Side-chain swaps in a minibinder against a halobacterial STAS/SEC14 protein

The binder covered a mostly helical surface of its target, a STAS/SEC14 domain-containing protein from Halobacteria, where aromatic and aliphatic side chains lay among many acidic ones. All structures were modeled, so every binding effect is a prediction rather than a measurement.

Target sequence: MVSIDDLSHVEYERSGSVGVWRITDFAAYFDSGEIEHGQDHYREEAGKDSMDGTVIVIENAESLGSAIQDSLDHINEEWSKLADDVNIDRLAYVAEGMMSTTVKMKTETDVETESFDSAEEAVEWCQRA

Starting binder, 69 residues: HLSPEEAVDLEELAARQTFRRRIDAVEERSDEIDEETRRRLIYAIIGQLLRAIRAINAMREEVRRLRQQ

Co-folded model of the target and the binder:
Amino acid sequence: MVSIDDLSHVEYERSGSVGVWRITDFAAYFDSGEIEHGQDHYREEAGKDSMDGTVIVIENAESLGSAIQDSLDHINEEWSKLADDVNIDRLAYVAEGMMSTTVKMKTETDVETESFDSAEEAVEWCQRA
Amino acid sequence: HLSPEEAVDLEELAARQTFRRRIDAVEERSDEIDEETRRRLIYAIIGQLLRAIRAINAMREEVRRLRQQ
């Protein structure tokens, strides 16, 4: 069991049946050993029977430019599998400072994935599942 | 021959090309390695890209600042 307080670059908030993970430093999250602990936290929280959707917010995404798109193509391939494993129906990404039309994603799962301009829109979309 | 701006742009191009080559290498081996190992490799390669891009962006900002002096 991994507490969100043990993660330095991720904050978690629940909105009804939707979990919102806010990655406060995207580059640091991947550069440290923290991401494996984040995955454990994700499986525990998203795996609860009452959960339908996941929102991932990437703070300051615009500072990383096109590297966000390069990364998200491959991240979504992995994270949609994690979501599918725990029976999440919808997985939404919010790249802060970037318009949603510039973030494109691939998936090989039944998990519906989409990007949004704001966390509020993403949560609403996940709740309509 | 290269302006500071061009040198930074080349660094970014190289970082993105390295990322693509490394991702491609992992994907070529996907049926040879377990999924957990594959995922860890993908994460490491992404971390390397993002670290490089942050360093490149810092250099780009310094070049912009010096040109405006």
């Amino acid at each position: 069991m991994v507490s969100i307080d043990d993660l330095s670059h991720v904050e978690y908030e629940r909105s009804g049946s939707v979990g919102v993970w806010r990655i406060t430093d995207f580059a640091a999250y991947f550069d440290s050993g923290e991401i494996e602990h984040g995955q454990d936290h994700y499986r525990e929280e998203a795996g609860k029977d009452s959960m339908d959707g996941t929102v991932i917010v990437i703070e300051n995404a615009e500072s990383l430019g096109s590297a966000i798109q390069d990364s998200l193509d491959h991240i979504n391939e992995e994270w949609s599998k994690l979501a599918d494993d725990v029976n999440i129906d919808r997985l939404a990404y919010v790249a802060e400072g970037m318009m949603s039309t510039t973030v494109k994603m691939k998936t090989e799962t039944d998990v519906e994935t989409e990007s949004f301009d704001s966390a509020e829109e993403a949560v609403e979309w996940c709740q309509r599942a | 021959h290269l302006s500071p701006e061009e040198a930074v742009d080349l660094e970014e191009l190289a970082a993105r090309q390295t990322f693509r080559r490394r991702i491609d290498a992992v994907e070529e081996r996907s049926d040879e390695i377990d999924e957990e190992t594959r995922r860890r490799l993908i994460y490491a390669i992404i971390g390397q890209l993002l670290r490089a891009i942050r360093a490149i962006n810092a250099m780009r900002e310094e070049v912009r600042r010096l040109r405006q002096q």

Each candidate was made from the running best, initially the starting binder. Residues belong to the binder unless identified as the target's.

1. L50->F against the running best: the predicted advantage went to the running best. On helix 2, leucine had touched target F26, A27 and L64, and phenylalanine also reached target F30, A67, I68 and S71. However, R39, R40 and Y43 each lost some packing, which may have outweighed the local gain.

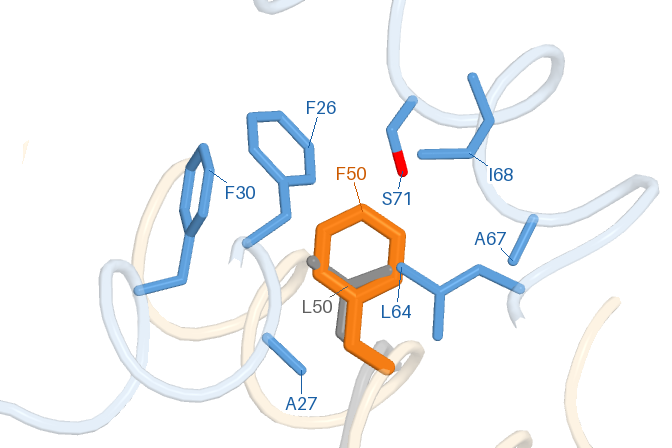
L50->F near target F26, A27, F30 and L64, with the old side chain gray, the new one orange and target residues blue. Only one of the repeated predictions is pictured each time, with dashes for its possible hydrogen bonds; the description keeps to bonds found in a majority of the models.

2. R20->F + I23->M was predicted to stabilize binding and became the running best. On helix 1, position 20 traded a salt bridge with target D70 for packing against it, while methionine kept isoleucine's contact with target H74. R16 lost its hydrogen bond to target S66. These contacts did not explain the gain, and neither swap could be credited alone.

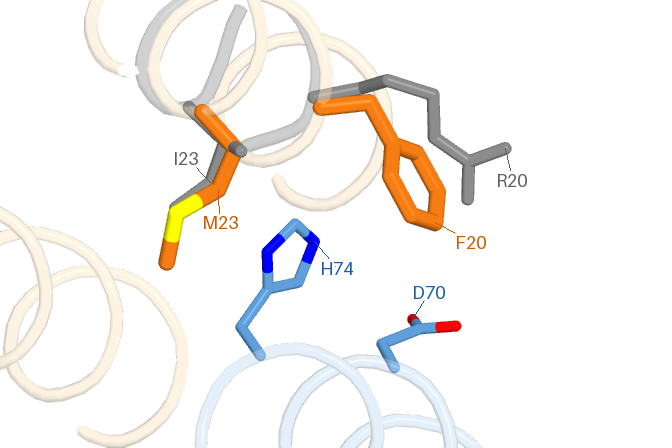
R20->F + I23->M beside target D70 and H74.

3. Introduced into the running best, R16->A + R38->K + I42->H produced a computed loss in binding. Salt bridges from R16 to target D70 and from R38 and R39 to target E78 disappeared. H42 hydrogen-bonded to target E78, where isoleucine had packed, but apparently could not compensate.

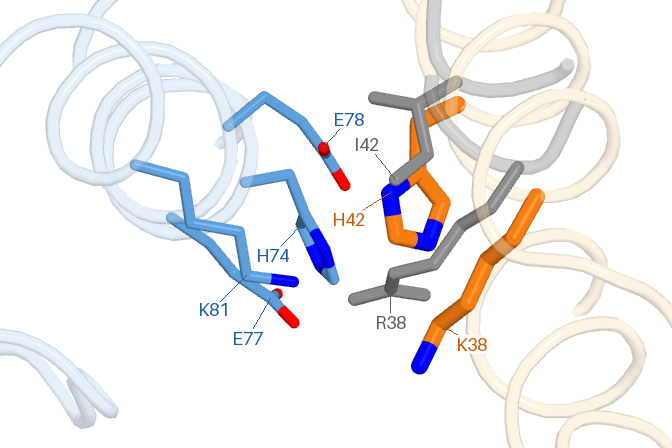
R38->K + I42->H near target H74, E77, E78 and K81.

4. E12->Q + F19->L + E35->P was predicted to leave a far poorer binder. F19 had rested against target D70 and H74, which leucine only grazed. Positions 12 and 35 had offered little contact to lose, although proline could have disturbed helix 2. Either the missing ring or the altered backbone might have contributed.

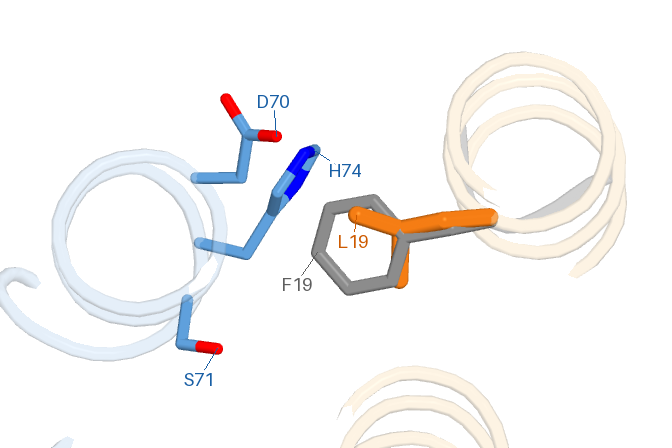
F19->L beside target D70, S71 and H74.

5. Carrying R38->Y, the binder was expected to attach about as firmly, and the swap was not kept. Tyrosine lay against target E78, giving up arginine's salt bridge there but also its unfavorable closeness to target K81. The effects may have canceled.

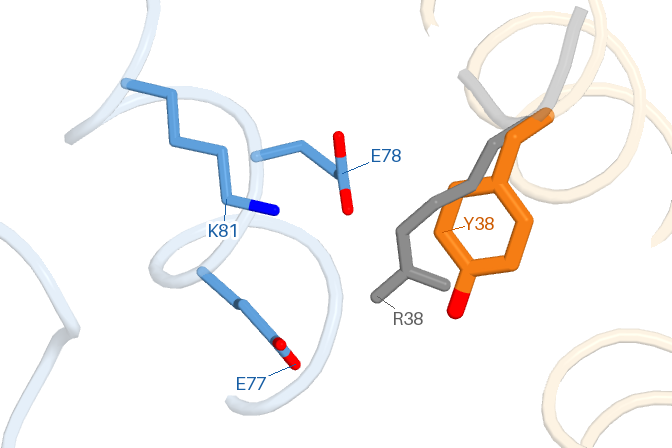
R38->Y near target E77, E78 and K81.

6. E28->A against the running best was a predicted tie, so E28 stayed. Neither side chain at this helix 1 position made lasting contact with the target, consistent with the unchanged outcome.

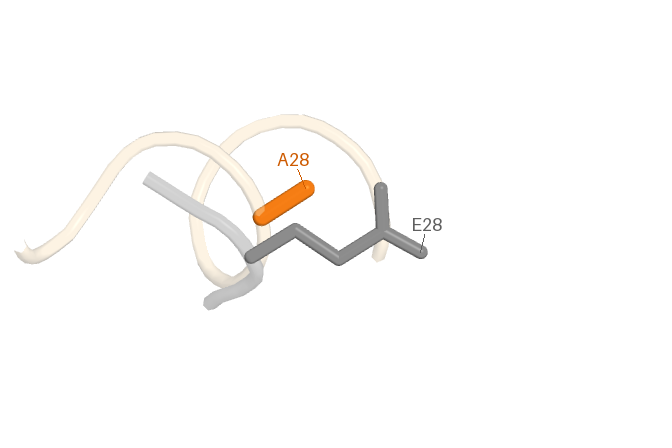
E28->A, with no target residue close enough to draw.

7. R16->Y + F20->Y + L49->K was predicted to destabilize binding severely. K49 exchanged leucine's contact with target A67 for a salt bridge to target D70 and a hydrogen bond to target S71. Meanwhile, R16's bridge vanished, both new tyrosines merely brushed the surface, and Y43 lost its hydrogen bonds to target Q39 and W79. The new polar contacts seemingly did not repay these losses.

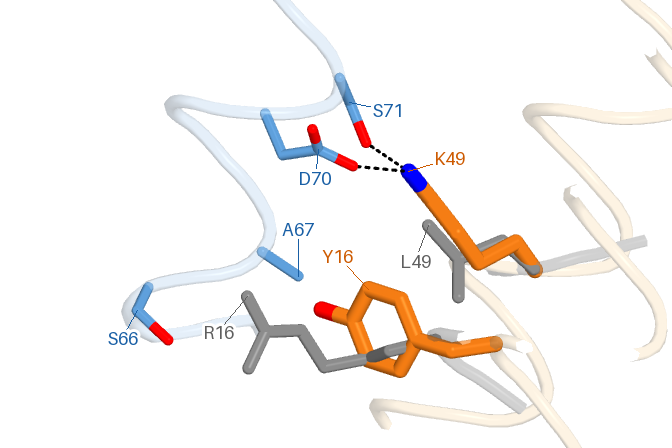
R16->Y + L49->K near target S66, A67, D70 and S71.

8. F20->H produced essentially no change in computed binding and was set aside. Histidine only skimmed target D70, where phenylalanine had made closer contact, suggesting that snug packing at position 20 was not essential.

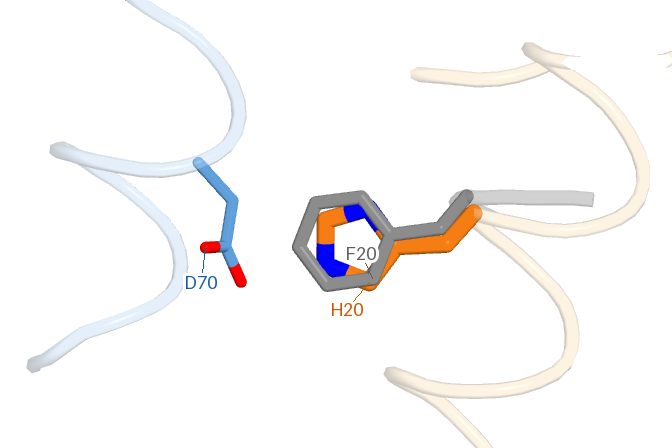
F20->H beside target D70.

9. F19->Y was predicted to leave binding about unchanged, so F19 remained. Tyrosine preserved the contacts with target D70 and H74, reached target S71, and hydrogen-bonded to the target's H74 and D70 backbone. Those bonds may only have repaid the cost of removing water from the hydroxyl.

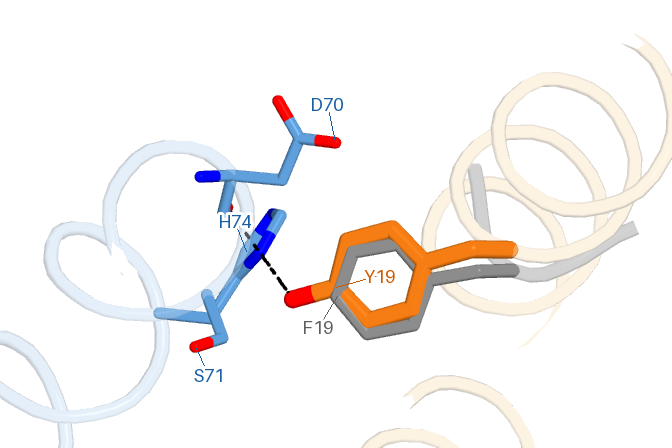
F19->Y near target D70, S71 and H74.

10. Carrying L50->F, the binder was expected to attach more firmly, and this candidate became the running best. The ring extended leucine's contacts with target F26, A27 and F30 to target L64, A67 and S71, and F19 also reached target S71. Unlike in candidate 1, nothing was lost elsewhere, perhaps explaining why the same swap fared differently alongside F20 and M23.

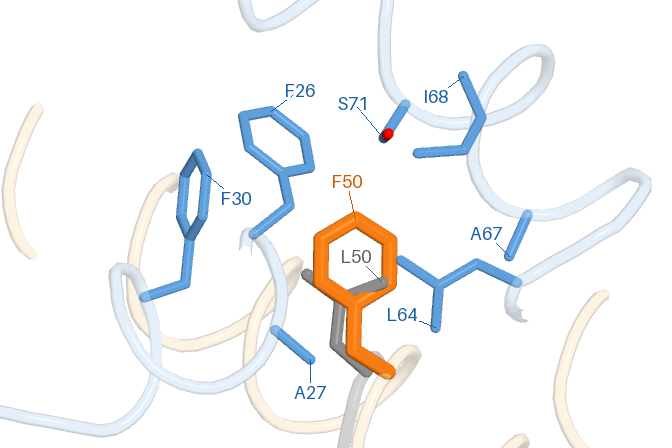
L50->F among target F26, A27, F30, L64, A67 and S71.

11. R51->P against the running best gave a large predicted advantage to the running best. The salt bridge to target D31 disappeared. Proline, which lacks a backbone amide hydrogen, probably also disrupted helix 2 directly beside F50.

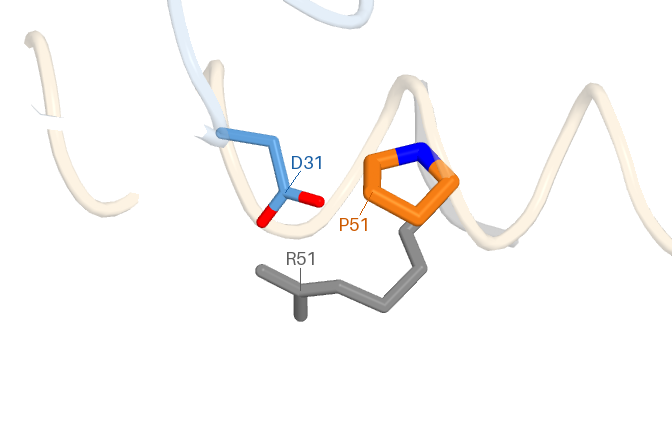
R51->P beside target D31.

12. The computed verdict on I42->A was strongly destabilizing for binding. Isoleucine on helix 2 had leaned against target E78, which alanine no longer reached. R39 also lost its bridge to target E78 and its contact with target L82, suggesting that isoleucine helped seat this stretch of helix.

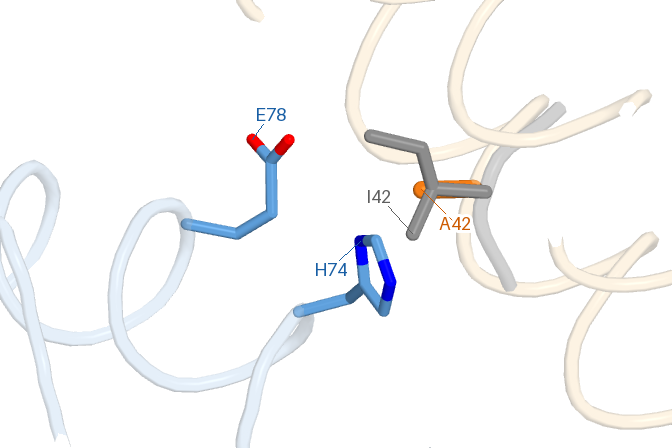
I42->A near target H74 and E78.

13. Introduced into the running best, F50->W produced a large predicted loss in binding. Tryptophan retained target F26, A27 and L64 and reached target I68, but lost target F30, A67 and S71. The larger ring system probably fitted this hydrophobic patch poorly.

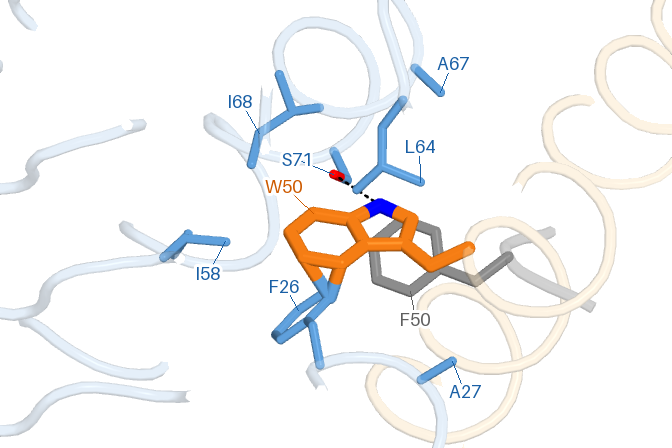
F50->W among target F26, A27, L64, A67, I68 and S71.

14. L49->H + F50->L + M59->R was predicted to make a better binder and became the running best. H49 maintained contact with target A67 and added a hydrogen bond to target D70. L50 retained all of phenylalanine's partners except target S71, and E12 gained a hydrogen bond to target S66. Position 59 had no stable target contact before or after. Histidine plausibly suited this boundary between nonpolar and acidic surface, but its effect was not isolated.

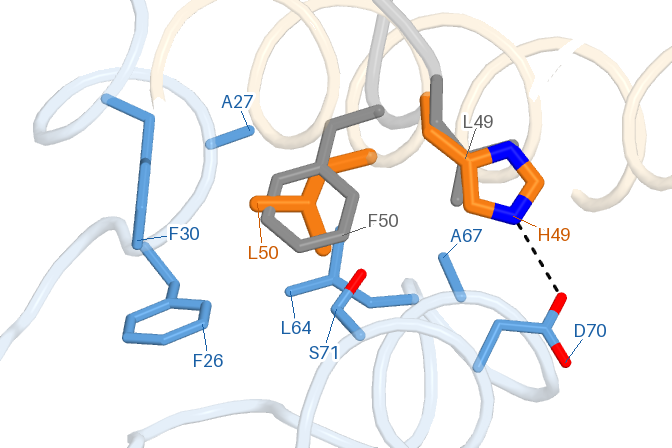
L49->H + F50->L near target F26, A27, F30, L64, A67 and D70.

15. Carrying Y43->N + H49->R, the binder was expected to attach far less firmly. On helix 2, Y43 had nestled among target F30, I35, Q39 and W79, hydrogen-bonding to Q39 and W79. Asparagine reached only target F30 and I35. R49 gained a bridge to target D70 and a hydrogen bond to target S66, while R39 lost its bridge to target E78. Losing tyrosine's reach was a plausible cause, though not separately tested.

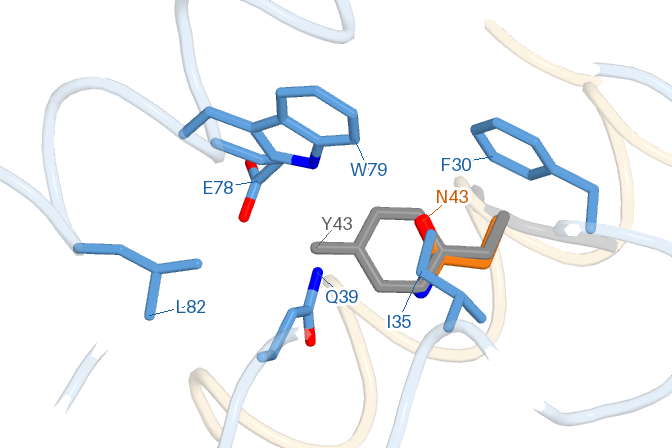
Y43->N among target F30, I35, Q39 and W79.

16. R16->G + F20->N against the running best: the predicted advantage stayed with the running best. Both positions let go of target D70, removing a salt bridge and a packing contact. Glycine and asparagine also favor helices poorly and may have loosened helix 1.

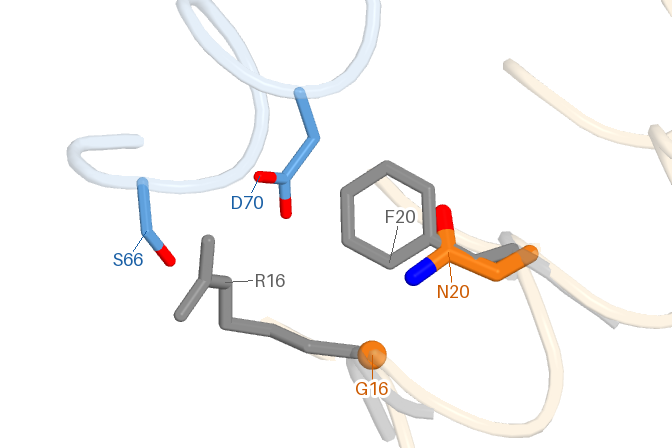
R16->G + F20->N near target S66 and D70.

17. M23->I + E27->R was computed to be neutral for binding and was not carried forward. Isoleucine touched target H74 as methionine had. R27, replacing an unengaged glutamate, hydrogen-bonded to target H74 and paired with target E77. R38 lost its own bridge to that residue, so one arginine may simply have stood in for another.

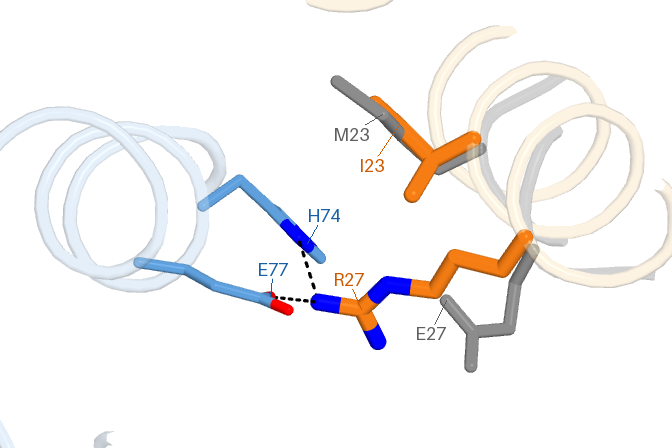
M23->I + E27->R beside target H74 and E77.

18. R38->Y + Y43->E produced a large predicted loss in binding. This candidate could not be placed reliably on the target, so its contacts were unknown. R38 had formed salt bridges with target E77 and E78, and Y43 had occupied a largely nonpolar site. Because R38->Y alone had been neutral in an earlier background, suspicion fell on the glutamate, a likely poor match for that site on an acidic surface.

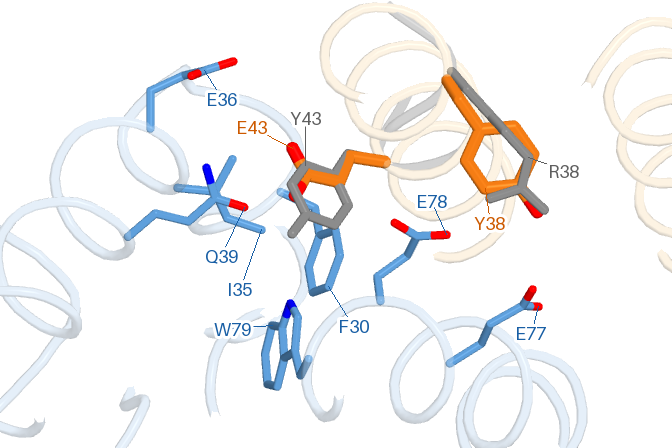
R38->Y + Y43->E, laid onto the earlier design's pose, near target F30, I35, Q39, E77, E78 and W79.

Candidate 14 was the best overall, with a confidently modeled interface and far better predicted binding than the start. It carried R20->F + I23->M + L49->H + M59->R, position 50 having returned to leucine.

Final sequence: HLSPEEAVDLEELAARQTFFRRMDAVEERSDEIDEETRRRLIYAIIGQHLRAIRAINARREEVRRLRQQ

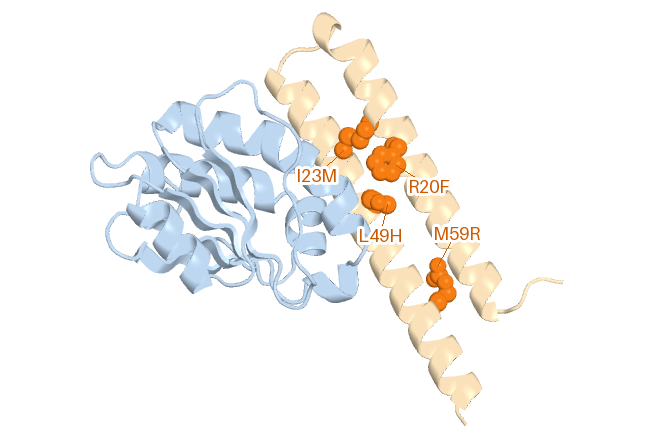
The final complex, with the target pale blue, the binder pale orange and side chains that differ from the start as orange spheres.

The predictions favored a largely hydrophobic face on helix 2: isoleucine at 42, I46 against target F30, S71 and I75, and leucine or phenylalanine at 50, depending on the other residues present. Tyrosine at 43 supplied both a ring and hydrogen bonds to target Q39 and W79. On helix 1, phenylalanine or tyrosine at 19 and a hydrophobic side chain at 23 covered target H74, while phenylalanine or histidine served at 20.

Around this center, the favored design met target D25, D31, E36, D70 and E78 with R54, R51, R40, R16 and the R38/R39 pair, respectively, and H49 hydrogen-bonded to target D70. Extra polar contacts did not reliably help. The predictions argued against proline at 51, tryptophan at 50 and alanine at 42 and, less directly because other swaps accompanied them, against giving up R16 or the rings at 19 and 43.